Client: The target is the flagellar FliJ protein from Rhodospirillales: MSSGLHTLIRLHKWRLDEKRRALAELQALADKLAQDTARLEREILAEQEIARSSPEASFGYGNFAKQAIERRKRLAQSVAQVEHQIAEATEEMAEAFQELKRYELAQEGRDRREDAKRKTRENAALDEVALSGFTRRREH

The starting design is a minibinder: GLSPESLERAFDRVIAEYSSAFRAFRRSRKGGRRSRDLKKEAEEFLDFMFDLTDLLLGFLDKEA

Computed backbone of the complex, before any changes:
Amino acid sequence: MSSGLHTLIRLHKWRLDEKRRALAELQALADKLAQDTARLEREILAEQEIARSSPEASFGYGNFAKQAIERRKRLAQSVAQVEHQIAEATEEMAEAFQELKRYELAQEGRDRREDAKRKTRENAALDEVALSGFTRRREH
Amino acid sequence: GLSPESLERAFDRVIAEYSSAFRAFRRSRKGGRRSRDLKKEAEEFLDFMFDLTDLLLGFLDKEA
């Protein structure tokens, strides 16, 4: 009974850690996508500046911009997908945390009852020793 | 109204207009009035491409 709850607590701790790691991976991916988006935006501004200053370079701007806008669109789609996955992973982690807490509280309640029983027996045994010692002294 | 798809089609048309104006400029006799007008036209289409780029990026920022 006691070892079963300890095993379930270990299992649910492992499950919670699995969910925590999955969420961390998604958060890292979101950060990478944000960095990629910022880099693309800087790249577009740099190309516009080049196109303003060089007639030969300006000839290619249209094709560059079409590709850059398509890349930005794909990044936006990826960000939306990852944000949805983060929301789901956050819910799953919260559920795993609540489940772990149910088992931990159950074990704590059992531990308090067993401590109370042990202290009751200890007090009775100490009372018995005190009475036995008093009786021996008086007989003497 | 104004949708990302319609802006993309407008962008394709402006690219074509820029290419046409630029080719005409390159073929024109340098220093003449026609050459200056063609250069100005190409520059105006380039600026229009920048404005359309900004609008399209703005739509994508709102969708994020």
């Amino acid at each position: 009974m006691s070892s079963g709850l300890h095993t379930l607590i270990r299992l649910h701790k492992w499950r919670l850690d699995e969910k925590r790691r999955a969420l961390a991976e998604l958060q890292a991916l979101a950060d990478k996508l944000a960095q990629d988006t910022a880099r693309l935006e800087r790249e577009i501004l740099a190309e516009q500046e080049i196109a303003r200053s060089s007639p030969e370079a300006s000839f290619g701007y249209g094709n560059f911009a079409k590709q850059a806008i398509e890349r930005r669109k794909r990044l936006a789609q990826s960000v939306a997908q990852v944000e949805h996955q983060i929301a789901e992973a956050t819910e799953e982690m919260a559920e795993a945390f609540q489940e772990l807490k149910r088992y931990e509280l159950a074990q704590e309640g059992r531990d308090r009852r067993e401590d109370a029983k042990r202290k009751t027996r200890e007090n009775a045994a100490l009372d018995e020793v005190a009475l036995s010692g008093f009786t021996r002294r008086r007989e003497h | 109204g104004l949708s990302p798809e319609s802006l993309e089609r407008a962008f394709d048309r402006v690219i074509a207009e820029y290419s046409s104006a630029f080719r005409a400029f390159r073929r024109s006799r340098k220093g003449g009035r026609r050459s200056r007008d063609l250069k100005k036209e190409a520059e105006e289409f380039l600026d229009f491409m920048f404005d359309l780029t900004d609008l399209l990026l703005g739509f994508l920022d709102k969708e994020a």

Consultant: Every structure and binding outcome here is a prediction from a modeled interface, not a measurement.

Client: What does Leu46Ile do in the first round?

Consultant: Its predicted effect is negative, so the starting design stays. Leucine and isoleucine at this spot in the binder's second helix both rest against the target's Ala51, Ser58 and Tyr61. Elsewhere, the binder gains a contact with the target's Pro55 through Lys39 but loses one through Phe22, and its Ile15 leaves the target's Lys66. Branching nearer the backbone may shift how the binder sits.

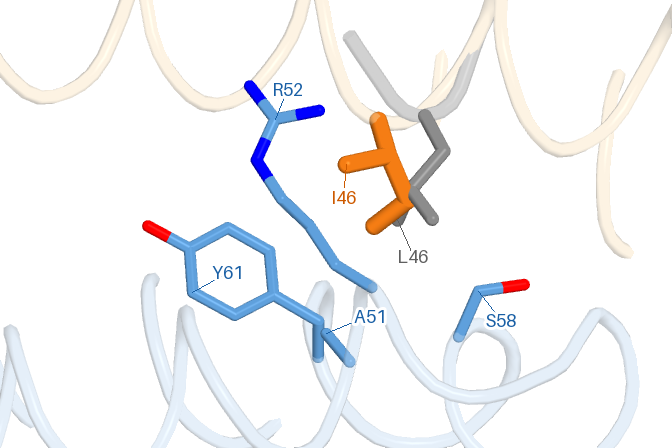
Leu46Ile beside the target's Ala51, Arg52, Ser58 and Tyr61, with the old side chain gray, the new one orange and target residues blue. Dashes in these pictures mark polar contacts in a single prediction; some don't hold up in repeat predictions, and the text doesn't count them.

Client: And Phe50Asp, further along that helix?

Consultant: The prediction is negative here too. The phenylalanine lies against the target's Gln48, Ala51, Arg52 and Tyr61. Aspartate instead forms a hydrogen bond to Gln48 and a salt bridge with Arg52, while several contacts rearrange elsewhere. Those polar links probably cannot repay the loss of a broad nonpolar surface.

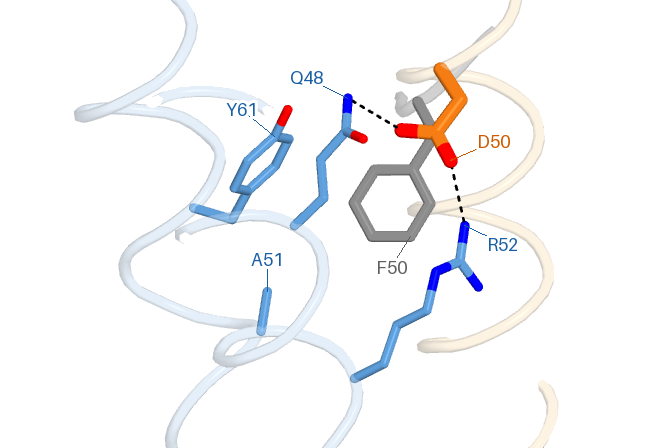
Phe50Asp with the target's Gln48, Ala51, Arg52 and Tyr61.

Client: How does Ala21Val/Arg23Phe fare in the first helix?

Consultant: The pair has a positive predicted effect and becomes the current lead. Binder position 21 makes no lasting contact with either side chain. Arg23 makes none either, but its replacement meets the target's Phe59. Pairing two aromatic rings is a plausible source of the gain, though neither mutation appears alone to confirm it.

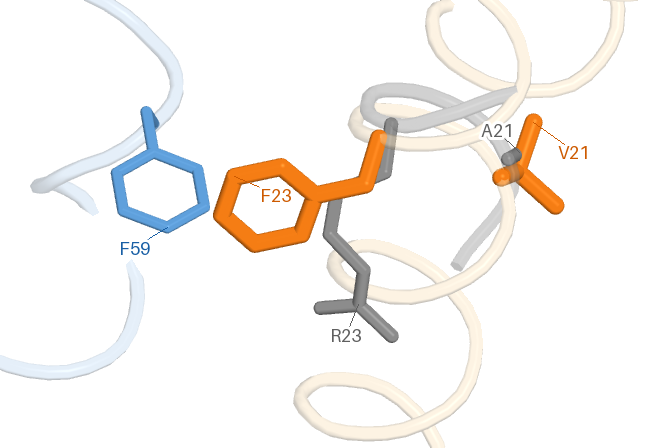
Ala21Val/Arg23Phe with the target's Phe59.

Client: What about Phe50Ile/Asp61Gln?

Consultant: The predicted effect is about neutral, and the current lead is kept. Isoleucine retains the target's Gln48, Arg52 and Tyr61, losing Ala51, while the binder's Leu46 picks up Arg52. Glutamine gives up a salt bridge with the target's Arg72, but also removes a negative charge near the target's Glu41, and only grazes either. Each mutation may be harmless, or their effects may cancel.

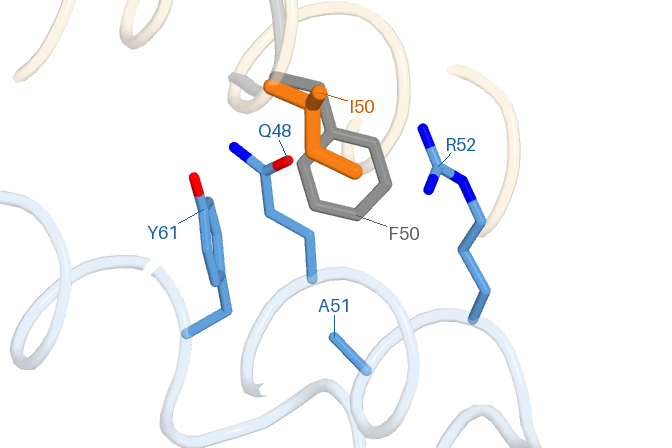
Phe50Ile with the target's Gln48, Ala51, Arg52 and Tyr61.

Client: What happens with Leu57Phe, toward the end of the second helix?

Consultant: It comes out negative in the prediction and is dropped. Leucine sits against the target's Ile44 and Arg72. The ring keeps both and adds the target's Leu40, Glu41 and Ile69, so lost contacts are not the explanation. Perhaps a rigid ring fits this space less comfortably than leucine does.

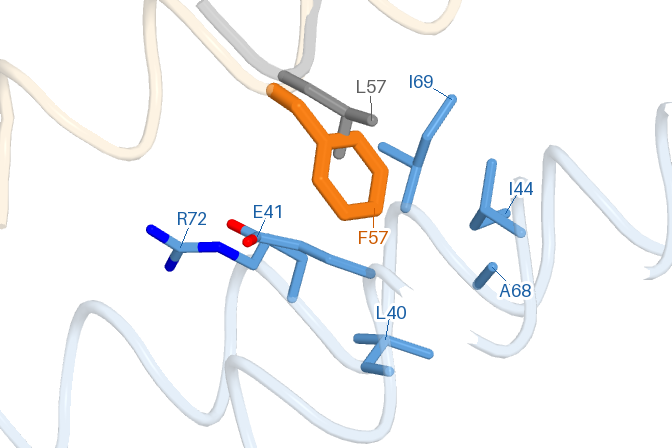
Leu57Phe among the target's Leu40, Glu41, Ile44, Ala68, Ile69 and Arg72.

Client: And Leu60Ile, one helical turn on?

Consultant: This has a positive predicted effect and joins the current lead. Both side chains lie against the target's Arg72 and Lys73, whose long carbon stems can suit a nonpolar partner. With the same partners before and after, the contacts do not reveal why isoleucine is preferred.

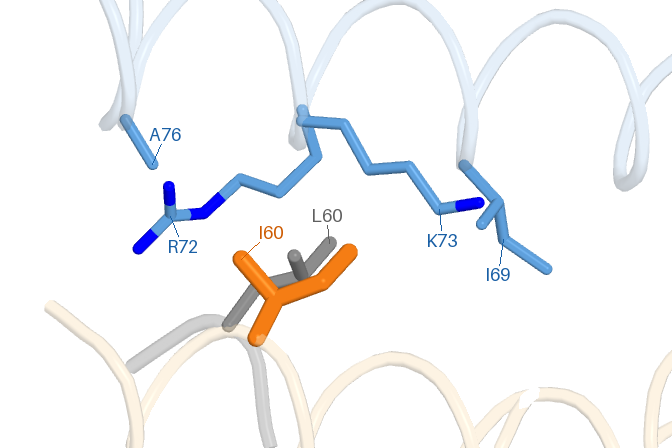
Leu60Ile near the target's Ile69, Arg72, Lys73 and Ala76.

Client: Where does Thr53Leu take the design?

Consultant: To a strongly negative prediction, so threonine stays. Its hydroxyl, midway along the second helix, forms a hydrogen bond with the target's Tyr61. Leucine cannot make that bond and touches the target's Ile69 instead, while the binder's Leu57 loses the target's Ile44. This position seems to need a small polar group, and extra bulk may also disturb its neighbors.

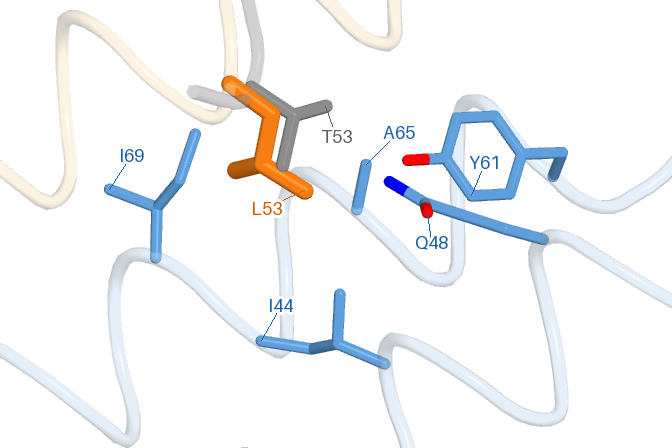
Thr53Leu with the target's Ile44, Gln48, Tyr61, Ala65 and Ile69.

Client: What comes of Tyr18Glu/Leu56Ala, one in each helix?

Consultant: Together their predicted effect is negative, and neither is kept. The tyrosine hydrogen-bonds to the target's Ser58 and the backbone of Pro55, and its ring leans on Ser58 and Phe59. Glutamate preserves only the bond to Ser58. Alanine still reaches the target's Ile69, as leucine does, but the binder's Glu8 loses its salt bridge with the target's Lys73. Losing the ring is a likely cost, although the two mutations cannot be separated.

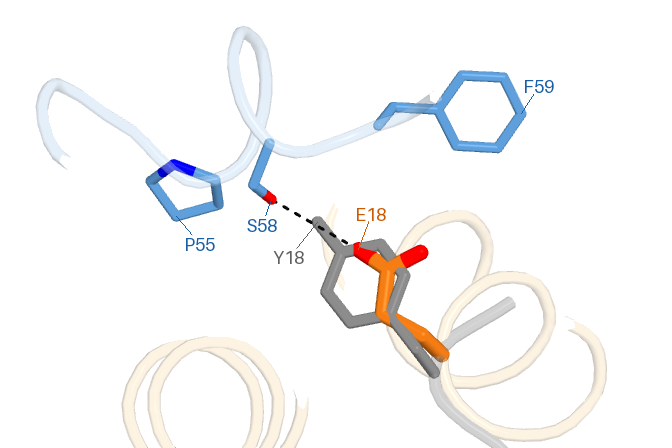
Tyr18Glu with the target's Pro55, Ser58 and Phe59.

Client: How about Ile15Val/Met49Thr?

Consultant: The prediction for this pair is negative, leaving the current lead unchanged. Isoleucine spans the target's Gly62 and Lys66, whereas valine reaches only Gly62. Methionine rests on the target's Tyr61, which threonine hardly brushes. The binder's Tyr18, Phe25 and Lys39 also lose their links to the target's Pro55. Despite new contacts elsewhere, one or both replacements are probably too short.

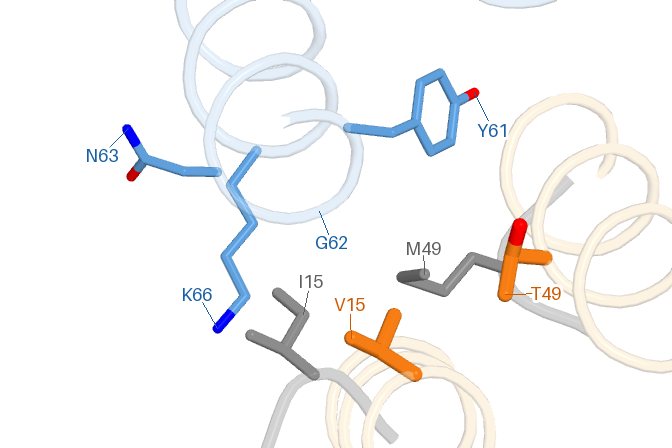
Ile15Val/Met49Thr with the target's Tyr61, Gly62, Asn63 and Lys66.

Client: And Asp12Tyr/Ile15Tyr, on neighboring turns of the first helix?

Consultant: The predicted effect is sharply negative, and both are discarded. The binder's Tyr12 merely rests on the target's Lys66, where aspartate makes a salt bridge. Its Tyr15 keeps the target's Gly62 and hydrogen-bonds to the backbone of Phe59, but leaves Lys66. The same three links to the target's Pro55 disappear. The missing charge, the added bulk or both could be responsible.

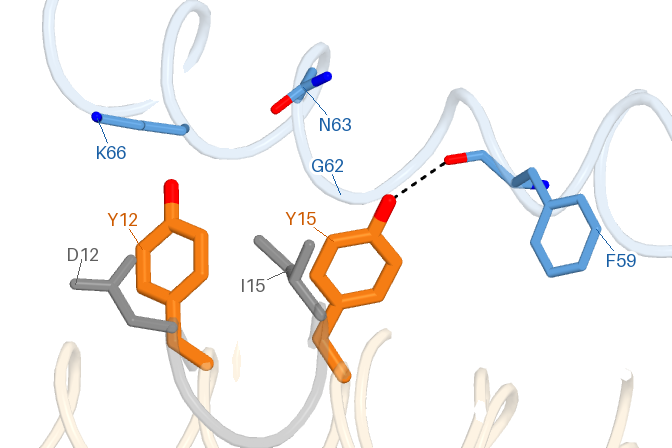
Asp12Tyr/Ile15Tyr with the target's Phe59, Gly62, Asn63 and Lys66.

Client: What does Leu46Tyr do?

Consultant: It has a large negative effect in the model, so leucine remains. Tyrosine keeps the target's Ser58, and both touches Arg52 and hydrogen-bonds to its backbone, but abandons Ala51 and Tyr61. Taken with the isoleucine result, this suggests a pocket sensitive to shape, where a new hydrogen bond does not make up for leucine's fit.

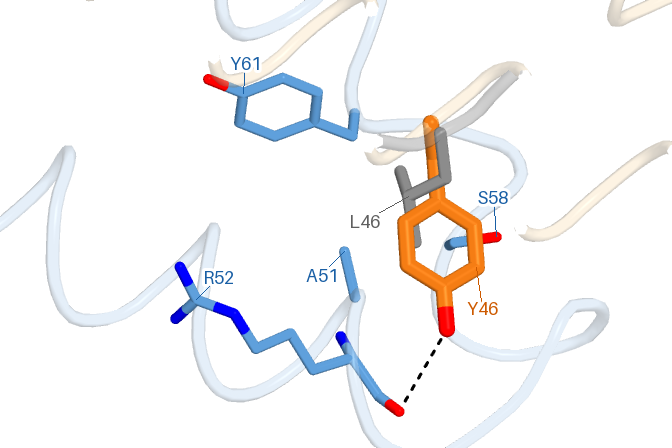
Leu46Tyr with the target's Ala51, Arg52, Ser58 and Tyr61.

Client: What about Met49Tyr?

Consultant: Its predicted effect is heavily negative, and it is not carried forward. Tyrosine keeps methionine's contact with the target's Tyr61 and adds Gly62. The binder's Phe11 also reaches that glycine, and its Asp47 pairs with the target's Arg52. These gains do not explain the result. Methionine may offer a combination of reach and flexibility that both tyrosine and threonine lack.

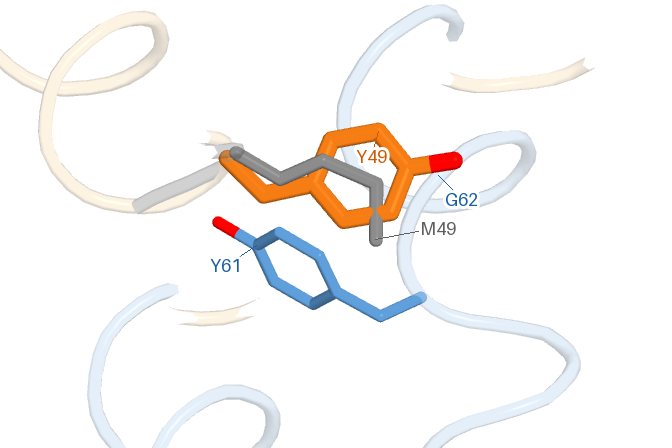
Met49Tyr with the target's Tyr61 and Gly62.

Client: How does Ile60Met compare?

Consultant: Negatively, according to the prediction, so isoleucine stays. Methionine keeps the target's Arg72 and Lys73 and extends to Ile69, and the salt bridge from the binder's Asp47 appears again. The contacts give no clear cause. Since isoleucine outdoes both leucine and methionine, its compact shape, branched close to the backbone, may be what suits this site.

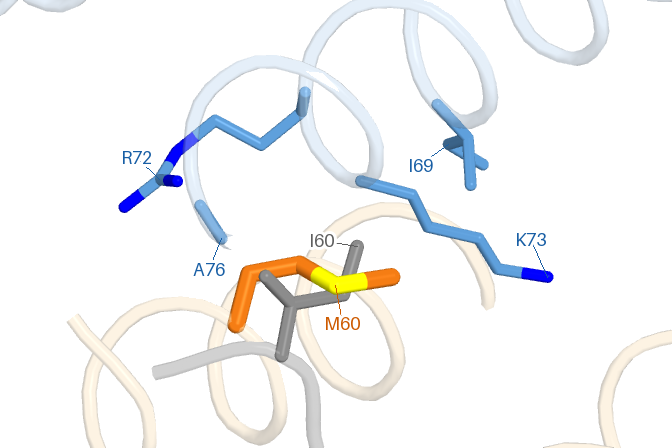
Ile60Met near the target's Ile69, Arg72, Lys73 and Ala76.

Client: And Ala42Leu, earlier in the second helix?

Consultant: The effect is predicted to be positive, and this becomes the current lead. Alanine has no steady hold on the target, while leucine reaches its Pro55, plausibly covering more of that nonpolar ring. The binder's Asp47 also pairs with the target's Arg52, but that bridge occurs in unfavorable variants too, making the leucine contact the likelier explanation.

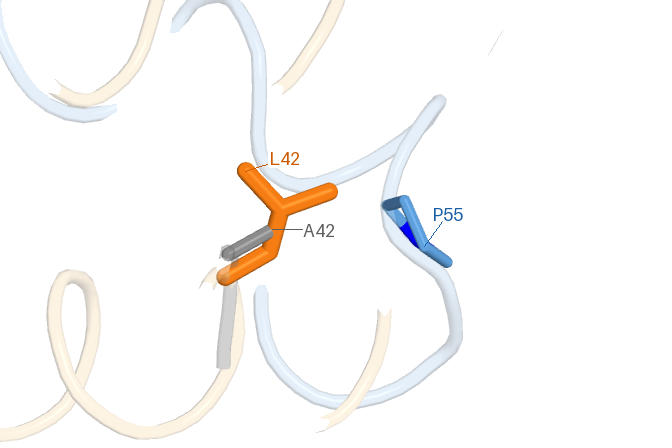
Ala42Leu with the target's Pro55.

Client: What is the outcome of Phe25Ser/Phe50Trp?

Consultant: A large negative predicted effect, so both phenylalanines stay. Serine loses the contact that the binder's Phe25 makes with the target's Pro55. Tryptophan meets the same target residues as Phe50, namely Gln48, Arg52 and Tyr61, but the bridge from the binder's Asp47 to Arg52 breaks. Uncovering the proline, crowding by the larger ring, or both may account for it.

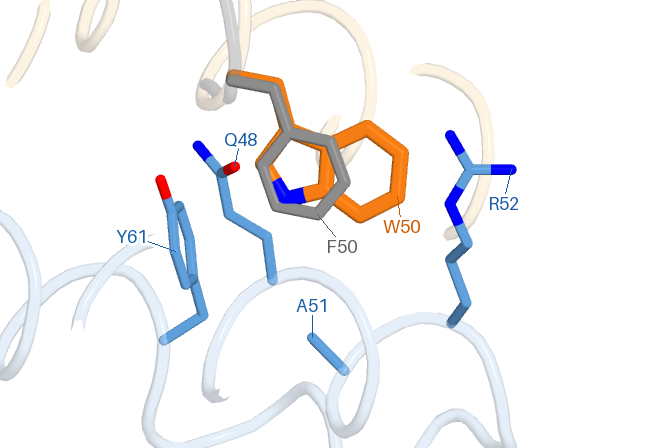
Phe50Trp with the target's Gln48, Ala51, Arg52 and Tyr61.

Client: What about Lys39Ala/Leu57Phe?

Consultant: That combination is predicted to have a negative effect, and the current lead stands. Alanine loses lysine's contact with the target's Pro55, and the binder's Phe22 and Leu42 come away from it too. Phenylalanine adds the target's Ile69 to Ile44 and Arg72. Leu57Phe is unfavorable alone in an earlier round, so the share due to Lys39Ala is uncertain.

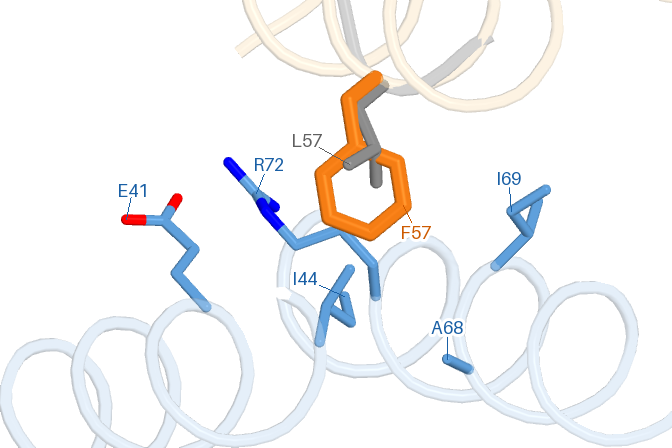
Leu57Phe with the target's Glu41, Ile44, Ala68, Ile69 and Arg72.

Client: Which design is best overall?

Consultant: The one carrying Ala21Val/Arg23Phe/Ala42Leu/Leu60Ile. It is predicted to bind far better than the start, with a confidently modeled interface. Its sequence is: GLSPESLERAFDRVIAEYSSVFFAFRRSRKGGRRSRDLKKELEEFLDFMFDLTDLLLGFIDKEA

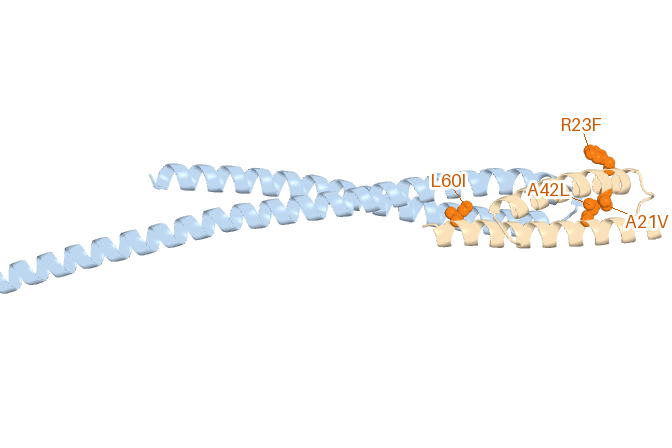
The whole final complex, with the target pale blue, the binder pale orange and the side chains that differ from the start shown as orange spheres.

Client: So what does this target want from a binder?

Consultant: The predictions favor two helices presenting well-fitted nonpolar side chains, with a few polar anchors. Around the target's Pro55 and Phe59, that means aromatic rings at binder positions 18, 22, 23 and 25, with Leu42 and the stem of Lys39 alongside. Around the target's Tyr61, they favor the binder's Leu46, a flexible Met49, phenylalanine or possibly isoleucine at 50, and the hydroxyl of Thr53.

Further along, the favored design sets Ile15 against the target's Gly62 and Lys66, Leu57 against its Ile44 and Arg72, and Ile60 against its Arg72 and Lys73. The binder's acidic Glu8, Asp12, Asp47 and Asp61 pair with the target's Lys73, Lys66, Arg52 and Arg72 respectively, although no round isolates their value.

The predictions argue against aromatic rings at binder positions 46, 49 and 57, aspartate at 50 and leucine at 53. The gains come with reaching the target from previously unused positions and with one subtle change of shape, while enlarging a side chain already at the interface tends to lower predicted binding, even when it adds contacts.